The surface this antibody covers belongs to a bacterial OmpR/PhoB-type domain-containing protein. It takes in a valine-bearing loop and nearby helical stretches that present serine, threonine, histidine, leucine and arginine side chains.

The target sequence: MRDGIPRLLVIEGDASPPVPSDPYEDWVRPPISRLDLQARVATLRSRLIDGNVPSIDSVGRLSFGSRAVTVSSTQVQLMELFVARFREVVHRDELWQRLTEHSVGVPTRNSLDLHIRRLRQRIAIVKLSLETVRGRGYLLQPCSTVV

The starting antibody Fv: VH: QVQLVQSGAEVKKPGASVKVSCKASGYTFTDYSISWVRQAPGQGLEWMGVIFRSGSTQYAQKLQGRVTMTTDTSTSTAYMELRSLRSDDTAVYYCARLSKSGFDVWGQGTTVTVSS VL: DIQMTQSPSSLSASVGDRVTITCRASEDVDKALSWYQQKPGKAPKLLIYAASSLQTGVPSRFSGSGSGTDFTLTISSLQPEDFATYYCQQRFDDLTFGQGTKLEIK

Folding the sequences together gives this model.
Amino acid sequence: MRDGIPRLLVIEGDASPPVPSDPYEDWVRPPISRLDLQARVATLRSRLIDGNVPSIDSVGRLSFGSRAVTVSSTQVQLMELFVARFREVVHRDELWQRLTEHSVGVPTRNSLDLHIRRLRQRIAIVKLSLETVRGRGYLLQPCSTVV
Amino acid sequence: QVQLVQSGAEVKKPGASVKVSCKASGYTFTDYSISWVRQAPGQGLEWMGVIFRSGSTQYAQKLQGRVTMTTDTSTSTAYMELRSLRSDDTAVYYCARLSKSGFDVWGQGTTVTVSS
Amino acid sequence: DIQMTQSPSSLSASVGDRVTITCRASEDVDKALSWYQQKPGKAPKLLIYAASSLQTGVPSRFSGSGSGTDFTLTISSLQPEDFATYYCQQRFDDLTFGQGTKLEIK
Repeated sequence: MRDGIPRLLVIEGDASPPVPSDPYEDWVRPPISRLDLQARVATLRSRLIDGNVPSIDSVGRLSFGSRAVTVSSTQVQLMELFVARFREVVHRDELWQRLTEHSVGVPTRNSLDLHIRRLRQRIAIVKLSLETVRGRGYLLQPCSTVV
Repeated sequence: QVQLVQSGAEVKKPGASVKVSCKASGYTFTDYSISWVRQAPGQGLEWMGVIFRSGSTQYAQKLQGRVTMTTDTSTSTAYMELRSLRSDDTAVYYCARLSKSGFDVWGQGTTVTVSS
Repeated sequence: DIQMTQSPSSLSASVGDRVTITCRASEDVDKALSWYQQKPGKAPKLLIYAASSLQTGVPSRFSGSGSGTDFTLTISSLQPEDFATYYCQQRFDDLTFGQGTKLEIK
């Protein structure tokens, strides 16, 4: 099943539970409480949200899930790298090179850090975050929900 | 000696297009980007966009979809075309060379008047 | 968009006066700030770049200072040729100009 449709398989008797074929599949064995069933459904719905990927176009429209926000020309340059490597670290040197070669702004000593700070605030609108990976660079990922 | 010379004044009707030229001399054209700035009567300066040395472009967000900036390296000339003209597009249009210092060389300006 | 606000919008001064014009950015632009002079009917002229660096050919009576969000252009002893409109421009992102400050003879 490649459609991303959530499925909850019902396992009866002593049957062995299936090994999930993708992140949108889970299982239960009756009898099951209402609270336990609701928790499993909520987990599957959370995995569906995590399967979404962002997109950025050349005019600065950043989309993620049902949300969109417009970003500046400089922010497009950085976001193209981050979107292309969603959930992967983008190194500071590569981001710096993109700024110096592909934006109208003049790089200053603190330019990248200031652009990252501004970009964090902007992309939070579409529930994306930029995580600092100390000594390497930055990671674009969905905003986390910490329990 | 380094200069940018722009095409002459234009009078246009709403809905038309205008294409302004900017001919560079006295320097190596392909070493610099060209930016465009406009100024409505009695108003301040408004950045319109840039065409980079690579030929890629970035436009001010409010003009996205209506503006095209190009170059012809064989004639050392930059062009700015603004489509679907409105009366509030009446302005003096400047080209400027983008250097590390900023807009260090400007054209003389081209007056574009949009009236019915 | 980074908004640039100049103060004052206009001022009157006499030859020999010390003049100060300020520019405030809505967000931190580090030192990516330029100042331009424009006389009526003429293209703007670059005066200051990188907040405080004097462009070649600009008289030393012009100076710039500041970083972050607050910037100042100072003319130490006003000359007759300095009556013009002055613009700040941030060069950090999307290249926005201030609204201008008109400097008039008193």

Every structure here is computed, and every verdict on binding is inferred from those models, with nothing measured. Antibody residues are marked heavy or light and numbered sequentially along each chain.

Trial 1 makes the mutation light Leu95→Tyr in CDR-L3, where the leucine rests against target Val104. What is this likely to do to binding?

Prediction: Likely diminish it greatly. The antibody no longer has a reliable modelled position on the target. A large, rigid ring may not fit the space beside target Val104, and the starting sequence remains the working design.

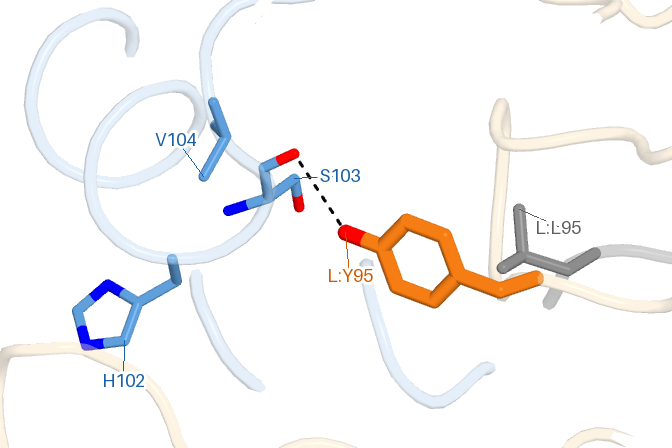
Light Leu95→Tyr beside target His102, Ser103 and Val104, with the old side chain gray, the new one orange and target residues blue. The close-ups each come from a single predicted structure, whose polar contacts are dashed; a bond that most other predictions lack is treated as absent in the text.

Trial 2 tests heavy Ile34→Met, at a CDR-H1 position with no consistent target contact. Is it expected to increase affinity?

Prediction: No; essentially no change is expected. Methionine makes no lasting contact either, which probably explains the result. The isoleucine stays.

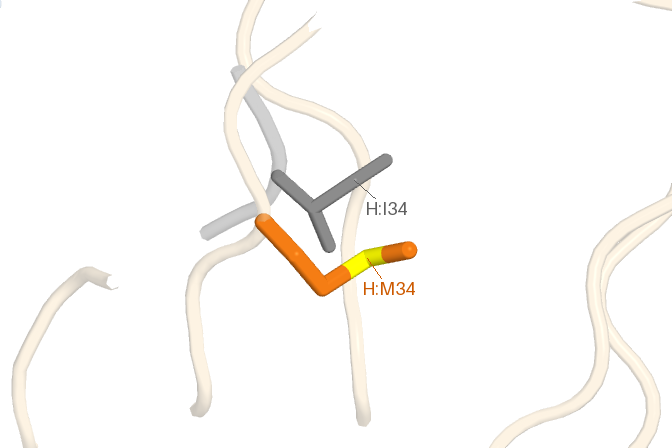
Heavy Ile34→Met, with no target residue near enough to draw.

Trial 3 returns to the leucine against target Val104 with light Leu95→Met. Does this leave affinity unchanged?

Prediction: No, modelled affinity increases, and the mutation joins the working design. Methionine still meets target Val104, while heavy Val50 eases away from it. Light Asp30 trades its hydrogen bond to target Thr108 for one to Asn110, and light Asp93 gains a backbone hydrogen bond with target Thr74. A nonpolar chain of similar size but different shape may let the interface settle more comfortably.

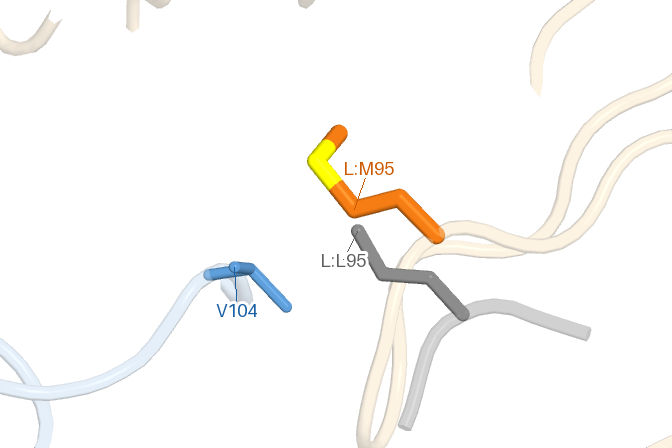
Light Leu95→Met next to target Val104.

Trial 4 pairs heavy Arg53→Lys with heavy Ser54→Val in CDR-H2. The arginine has no regular partner, and the serine only grazes target Glu101 and His102. With both introduced, is binding predicted to drop?

Prediction: No, it is predicted to rise, and both are kept. Heavy Val54 sits against target Glu101 and His102, while heavy Lys53 stays out of the interface. The added packing is a plausible cause, although neither mutation is tested alone.

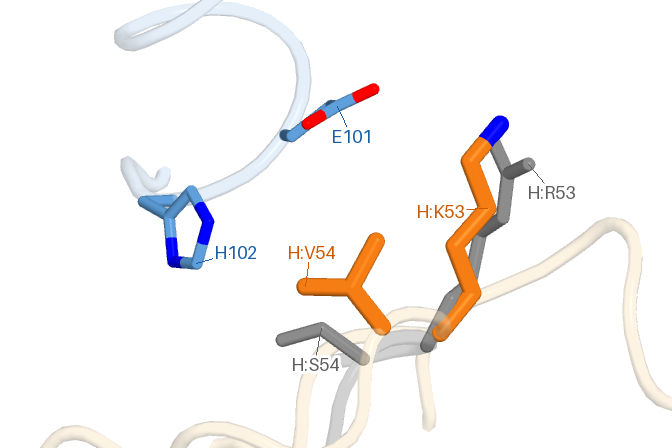
Heavy Ser54→Val and Arg53→Lys with target Glu101 and His102.

Trial 5 combines light Glu27→Gln in CDR-L1 with light Arg91→Met in CDR-L3. The glutamate forms a salt bridge with target Arg118, and the arginine hydrogen-bonds to the backbone of target Val104 and Gly105. Briefly, what happens to binding?

Prediction: The pair badly impairs computed binding and is dropped. Glutamine only brushes target Arg118, and methionine lies against target Val104 without the hydrogen bonds. Heavy Phe52 and Lys100 lose contacts along the target loop, though light Asp30 gains bonds to target Thr108 and Ser111. Either substitution could be responsible.

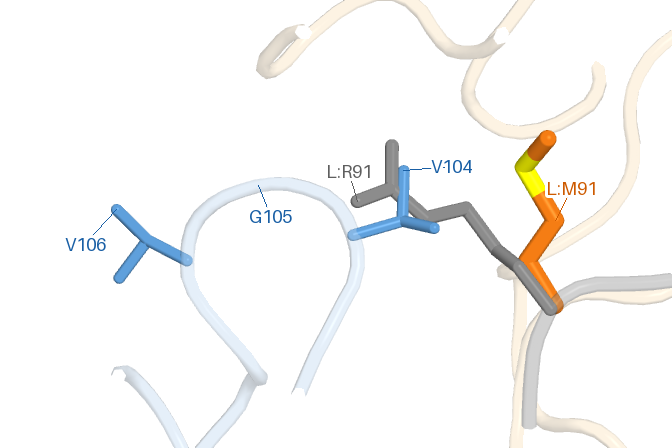
Light Arg91→Met beside target Val104, Gly105 and Val106.

Trial 6, light Phe92→Ser, replaces a CDR-L3 ring lying across target Ser111, Leu114 and His115. What is the likely effect on binding?

Prediction: Likely a steep decline. No dependable bound arrangement emerges. Serine is presumably too small and polar to cover this helix face, so the phenylalanine stays.

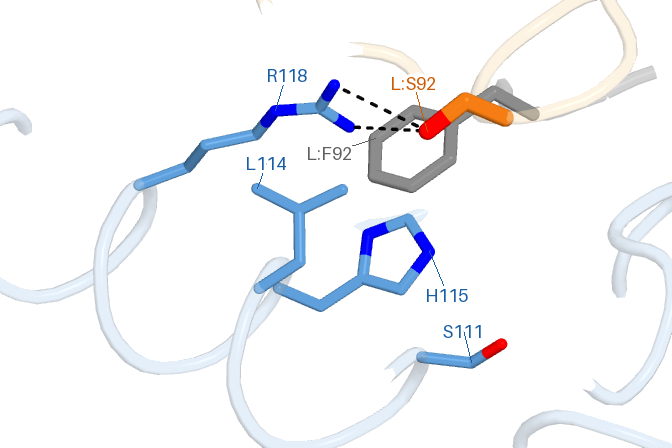
Light Phe92→Ser with target Ser111, Leu114, His115 and Arg118.

Trial 7 introduces heavy Val50→Gln in CDR-H2, where the valine just reaches target Val104. Is higher affinity expected?

Prediction: No; a large decrease is expected. The glutamine and heavy Trp47 both press on target Val104, but heavy Val54 loses target Glu101 and heavy Lys100 loses target Val106. Burying a polar amide against a nonpolar side chain may cost more than the closer contact returns.

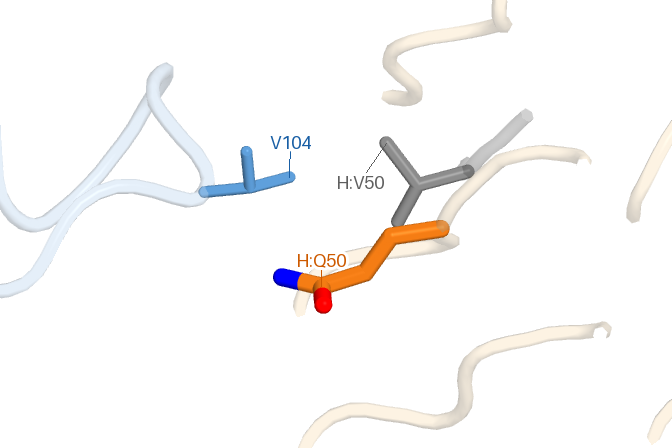
Heavy Val50→Gln next to target Val104.

Trial 8 joins heavy Phe52→Asn with light Glu27→Leu. The CDR-H2 phenylalanine spans target His102, Ser103 and Val104, and the glutamate pairs with target Arg118. Does affinity stay intact?

Prediction: No, predicted affinity drops sharply. The complex cannot be modelled with confidence. Removing both a broad ring and a charge pair may loosen two parts of the interface at once, but their shares cannot be separated.

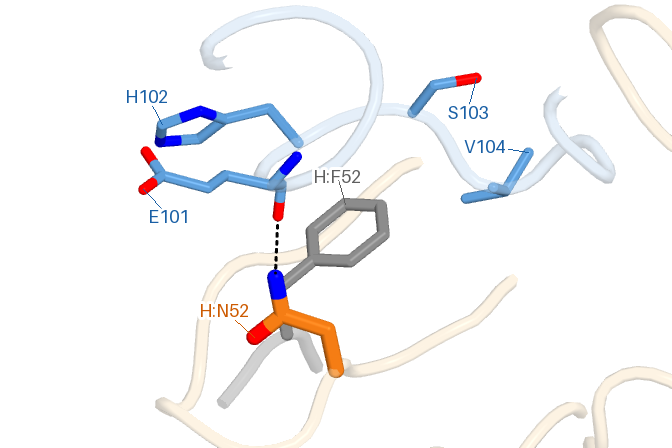
Heavy Phe52→Asn with target Glu101, His102, Ser103 and Val104.

Trial 9 makes light Arg91→Leu alone, replacing the residue that bonds to the backbone of target Val104 and Gly105. Is binding predicted to drop?

Prediction: Yes, it is predicted to drop a long way. Leucine touches target Val104 without those bonds. As in trial 5, heavy Phe52 loses target Ser103 and Val104, and heavy Lys100 loses target Val106. The repeated pattern suggests that arginine's hydrogen bonding positions the loop for the heavy chain, a job neither nonpolar replacement can do.

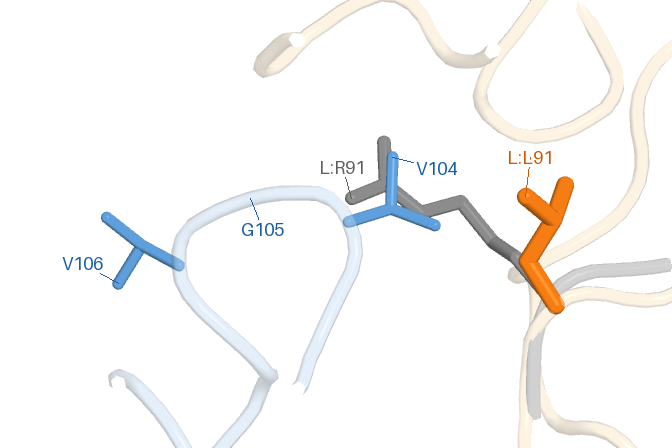
Light Arg91→Leu beside target Val104, Gly105 and Val106.

Trial 10, light Asp30→Glu, lengthens a CDR-L1 acid that skims target Thr108, Asn110, Ser111 and Leu114. In short, what does it do to binding?

Prediction: It impairs modelled binding and is set aside. Glutamate hydrogen-bonds to target Ser111 and leans on Leu114, while heavy Val54 loses target Glu101. The longer reach may shift the antibody, but the contacts do not clearly explain the decline.

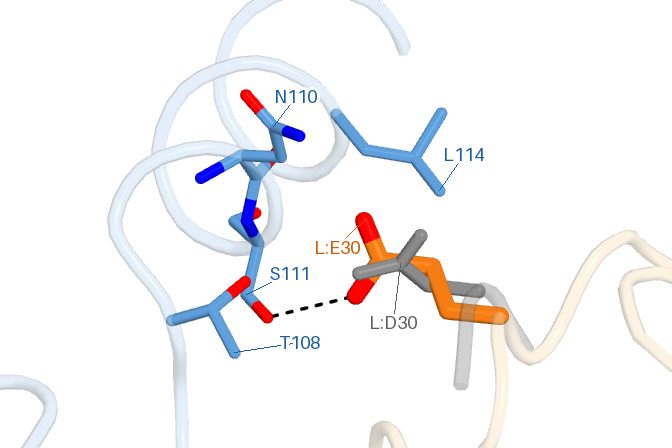
Light Asp30→Glu among target Thr108, Asn110, Ser111 and Leu114.

Trial 11 tries heavy Phe52→Ile at the ring covering target His102, Ser103 and Val104. What is this likely to do to binding?

Prediction: Likely diminish it severely. Isoleucine touches the same residues, but heavy Ser56 loses its hydrogen bond to target His102, and heavy Val54 and Lys100 part from target Glu101 and Val106, respectively. The flat aromatic shape seems to support the surrounding contacts in a way that hydrophobicity alone does not.

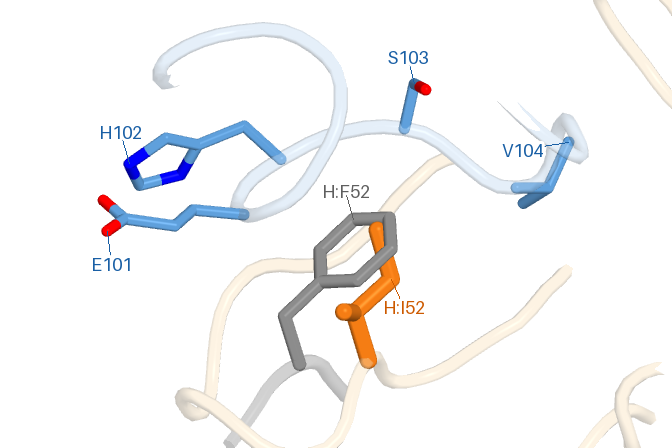
Heavy Phe52→Ile with target Glu101, His102, Ser103 and Val104.

Trial 12 couples heavy Val54→Ala with heavy Leu98→Phe. The valine rests on target Glu101 and His102, and the CDR-H3 leucine lightly touches target Val104. Is the pair expected to increase affinity?

Prediction: No; a large decrease is expected. Alanine hardly reaches the valine's partners, phenylalanine presses on target Val104, and heavy Lys100 loses target Val106. The cause could be lost packing, crowding by the new ring, or both.

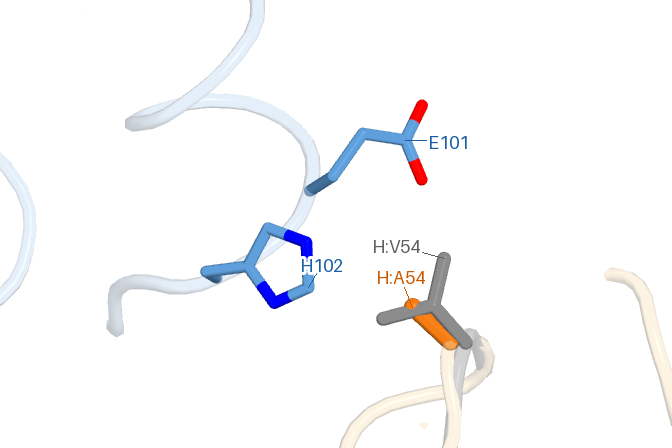
Heavy Val54→Ala beside target Glu101 and His102.

Trial 13 applies light Met95→Ile to the working design, still that of trial 4, where the methionine contacts target Val104. Is affinity left as it is?

Prediction: No, computed affinity increases, and isoleucine is carried forward. It keeps the contact with target Val104, which heavy Leu98 now shares. Light Asp94 gains a hydrogen bond to target Ser73, while light Arg91 gives up its backbone bond to target Gly105. With isoleucine ahead of methionine, leucine and especially tyrosine, this site appears to prefer a medium aliphatic side chain and to be sensitive to its shape.

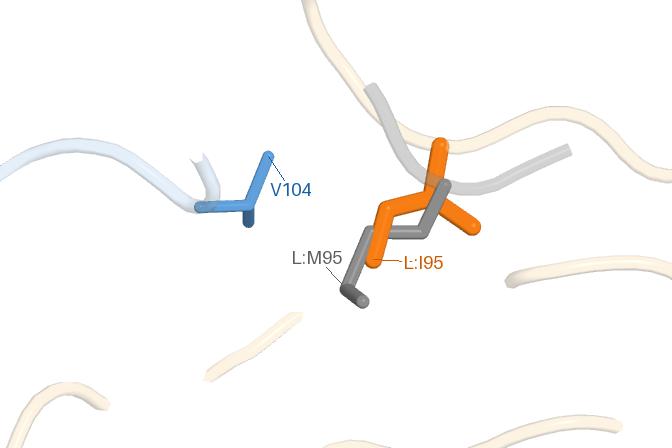
Light Met95→Ile next to target Val104.

Trial 14 concerns light Asp28→Tyr in CDR-L1. The aspartate lies against target Leu114 and makes a backbone hydrogen bond to target Arg118. With tyrosine there, is binding predicted to drop?

Prediction: Yes, it is predicted to drop, so aspartate stays. Both contacts survive and offer no explanation. Losing a negative charge near target Arg118 is one possibility.

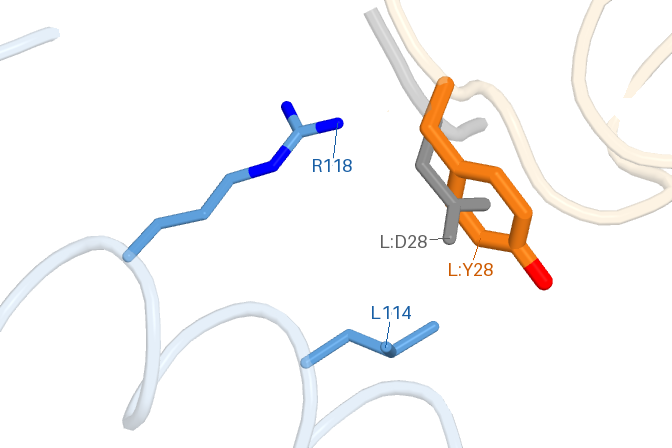
Light Asp28→Tyr with target Leu114 and Arg118.

The best design overall comes from trial 13. It carries heavy Arg53→Lys, heavy Ser54→Val and light Leu95→Ile, and is predicted to bind far better than the start.

Its sequence: VH: QVQLVQSGAEVKKPGASVKVSCKASGYTFTDYSISWVRQAPGQGLEWMGVIFKVGSTQYAQKLQGRVTMTTDTSTSTAYMELRSLRSDDTAVYYCARLSKSGFDVWGQGTTVTVSS VL: DIQMTQSPSSLSASVGDRVTITCRASEDVDKALSWYQQKPGKAPKLLIYAASSLQTGVPSRFSGSGSGTDFTLTISSLQPEDFATYYCQQRFDDITFGQGTKLEIK

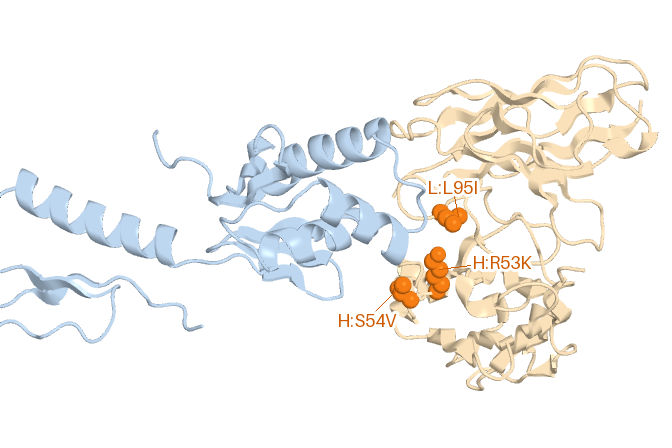
The final complex, with the target pale blue, the antibody pale orange and side chains that differ from the start as orange spheres.

At the target loop around Val104, the predictions favor a closely fitted nonpolar surround with a polar anchor. That means isoleucine at light 95, an aromatic ring at heavy 52, and arginine at light 91 to hydrogen-bond with the loop's backbone. Valine at heavy 54, introduced together with heavy Lys53, extends the packing to target Glu101. Heavy Lys100 against target Val106 is worth watching, since that contact vanishes in several of the poorest variants.

Along the helices, the predictions favor light Phe92 across target Ser111, Leu114 and His115, with short acids at light 28 and 30. The best model also keeps light Glu27 paired with target Arg118, and light Asp93 and Asp94 bonded to the target's Ser72 to Thr74 stretch, though no trial isolates their value.

The changes to avoid, by these predictions, are extra bulk or a polar amide beside target Val104, removal of either interface phenylalanine, and trading light Arg91's hydrogen bonding for nonpolar contact. Several mutations gain contacts of their own and still fare worse, so each is best judged by its effect on the whole interface.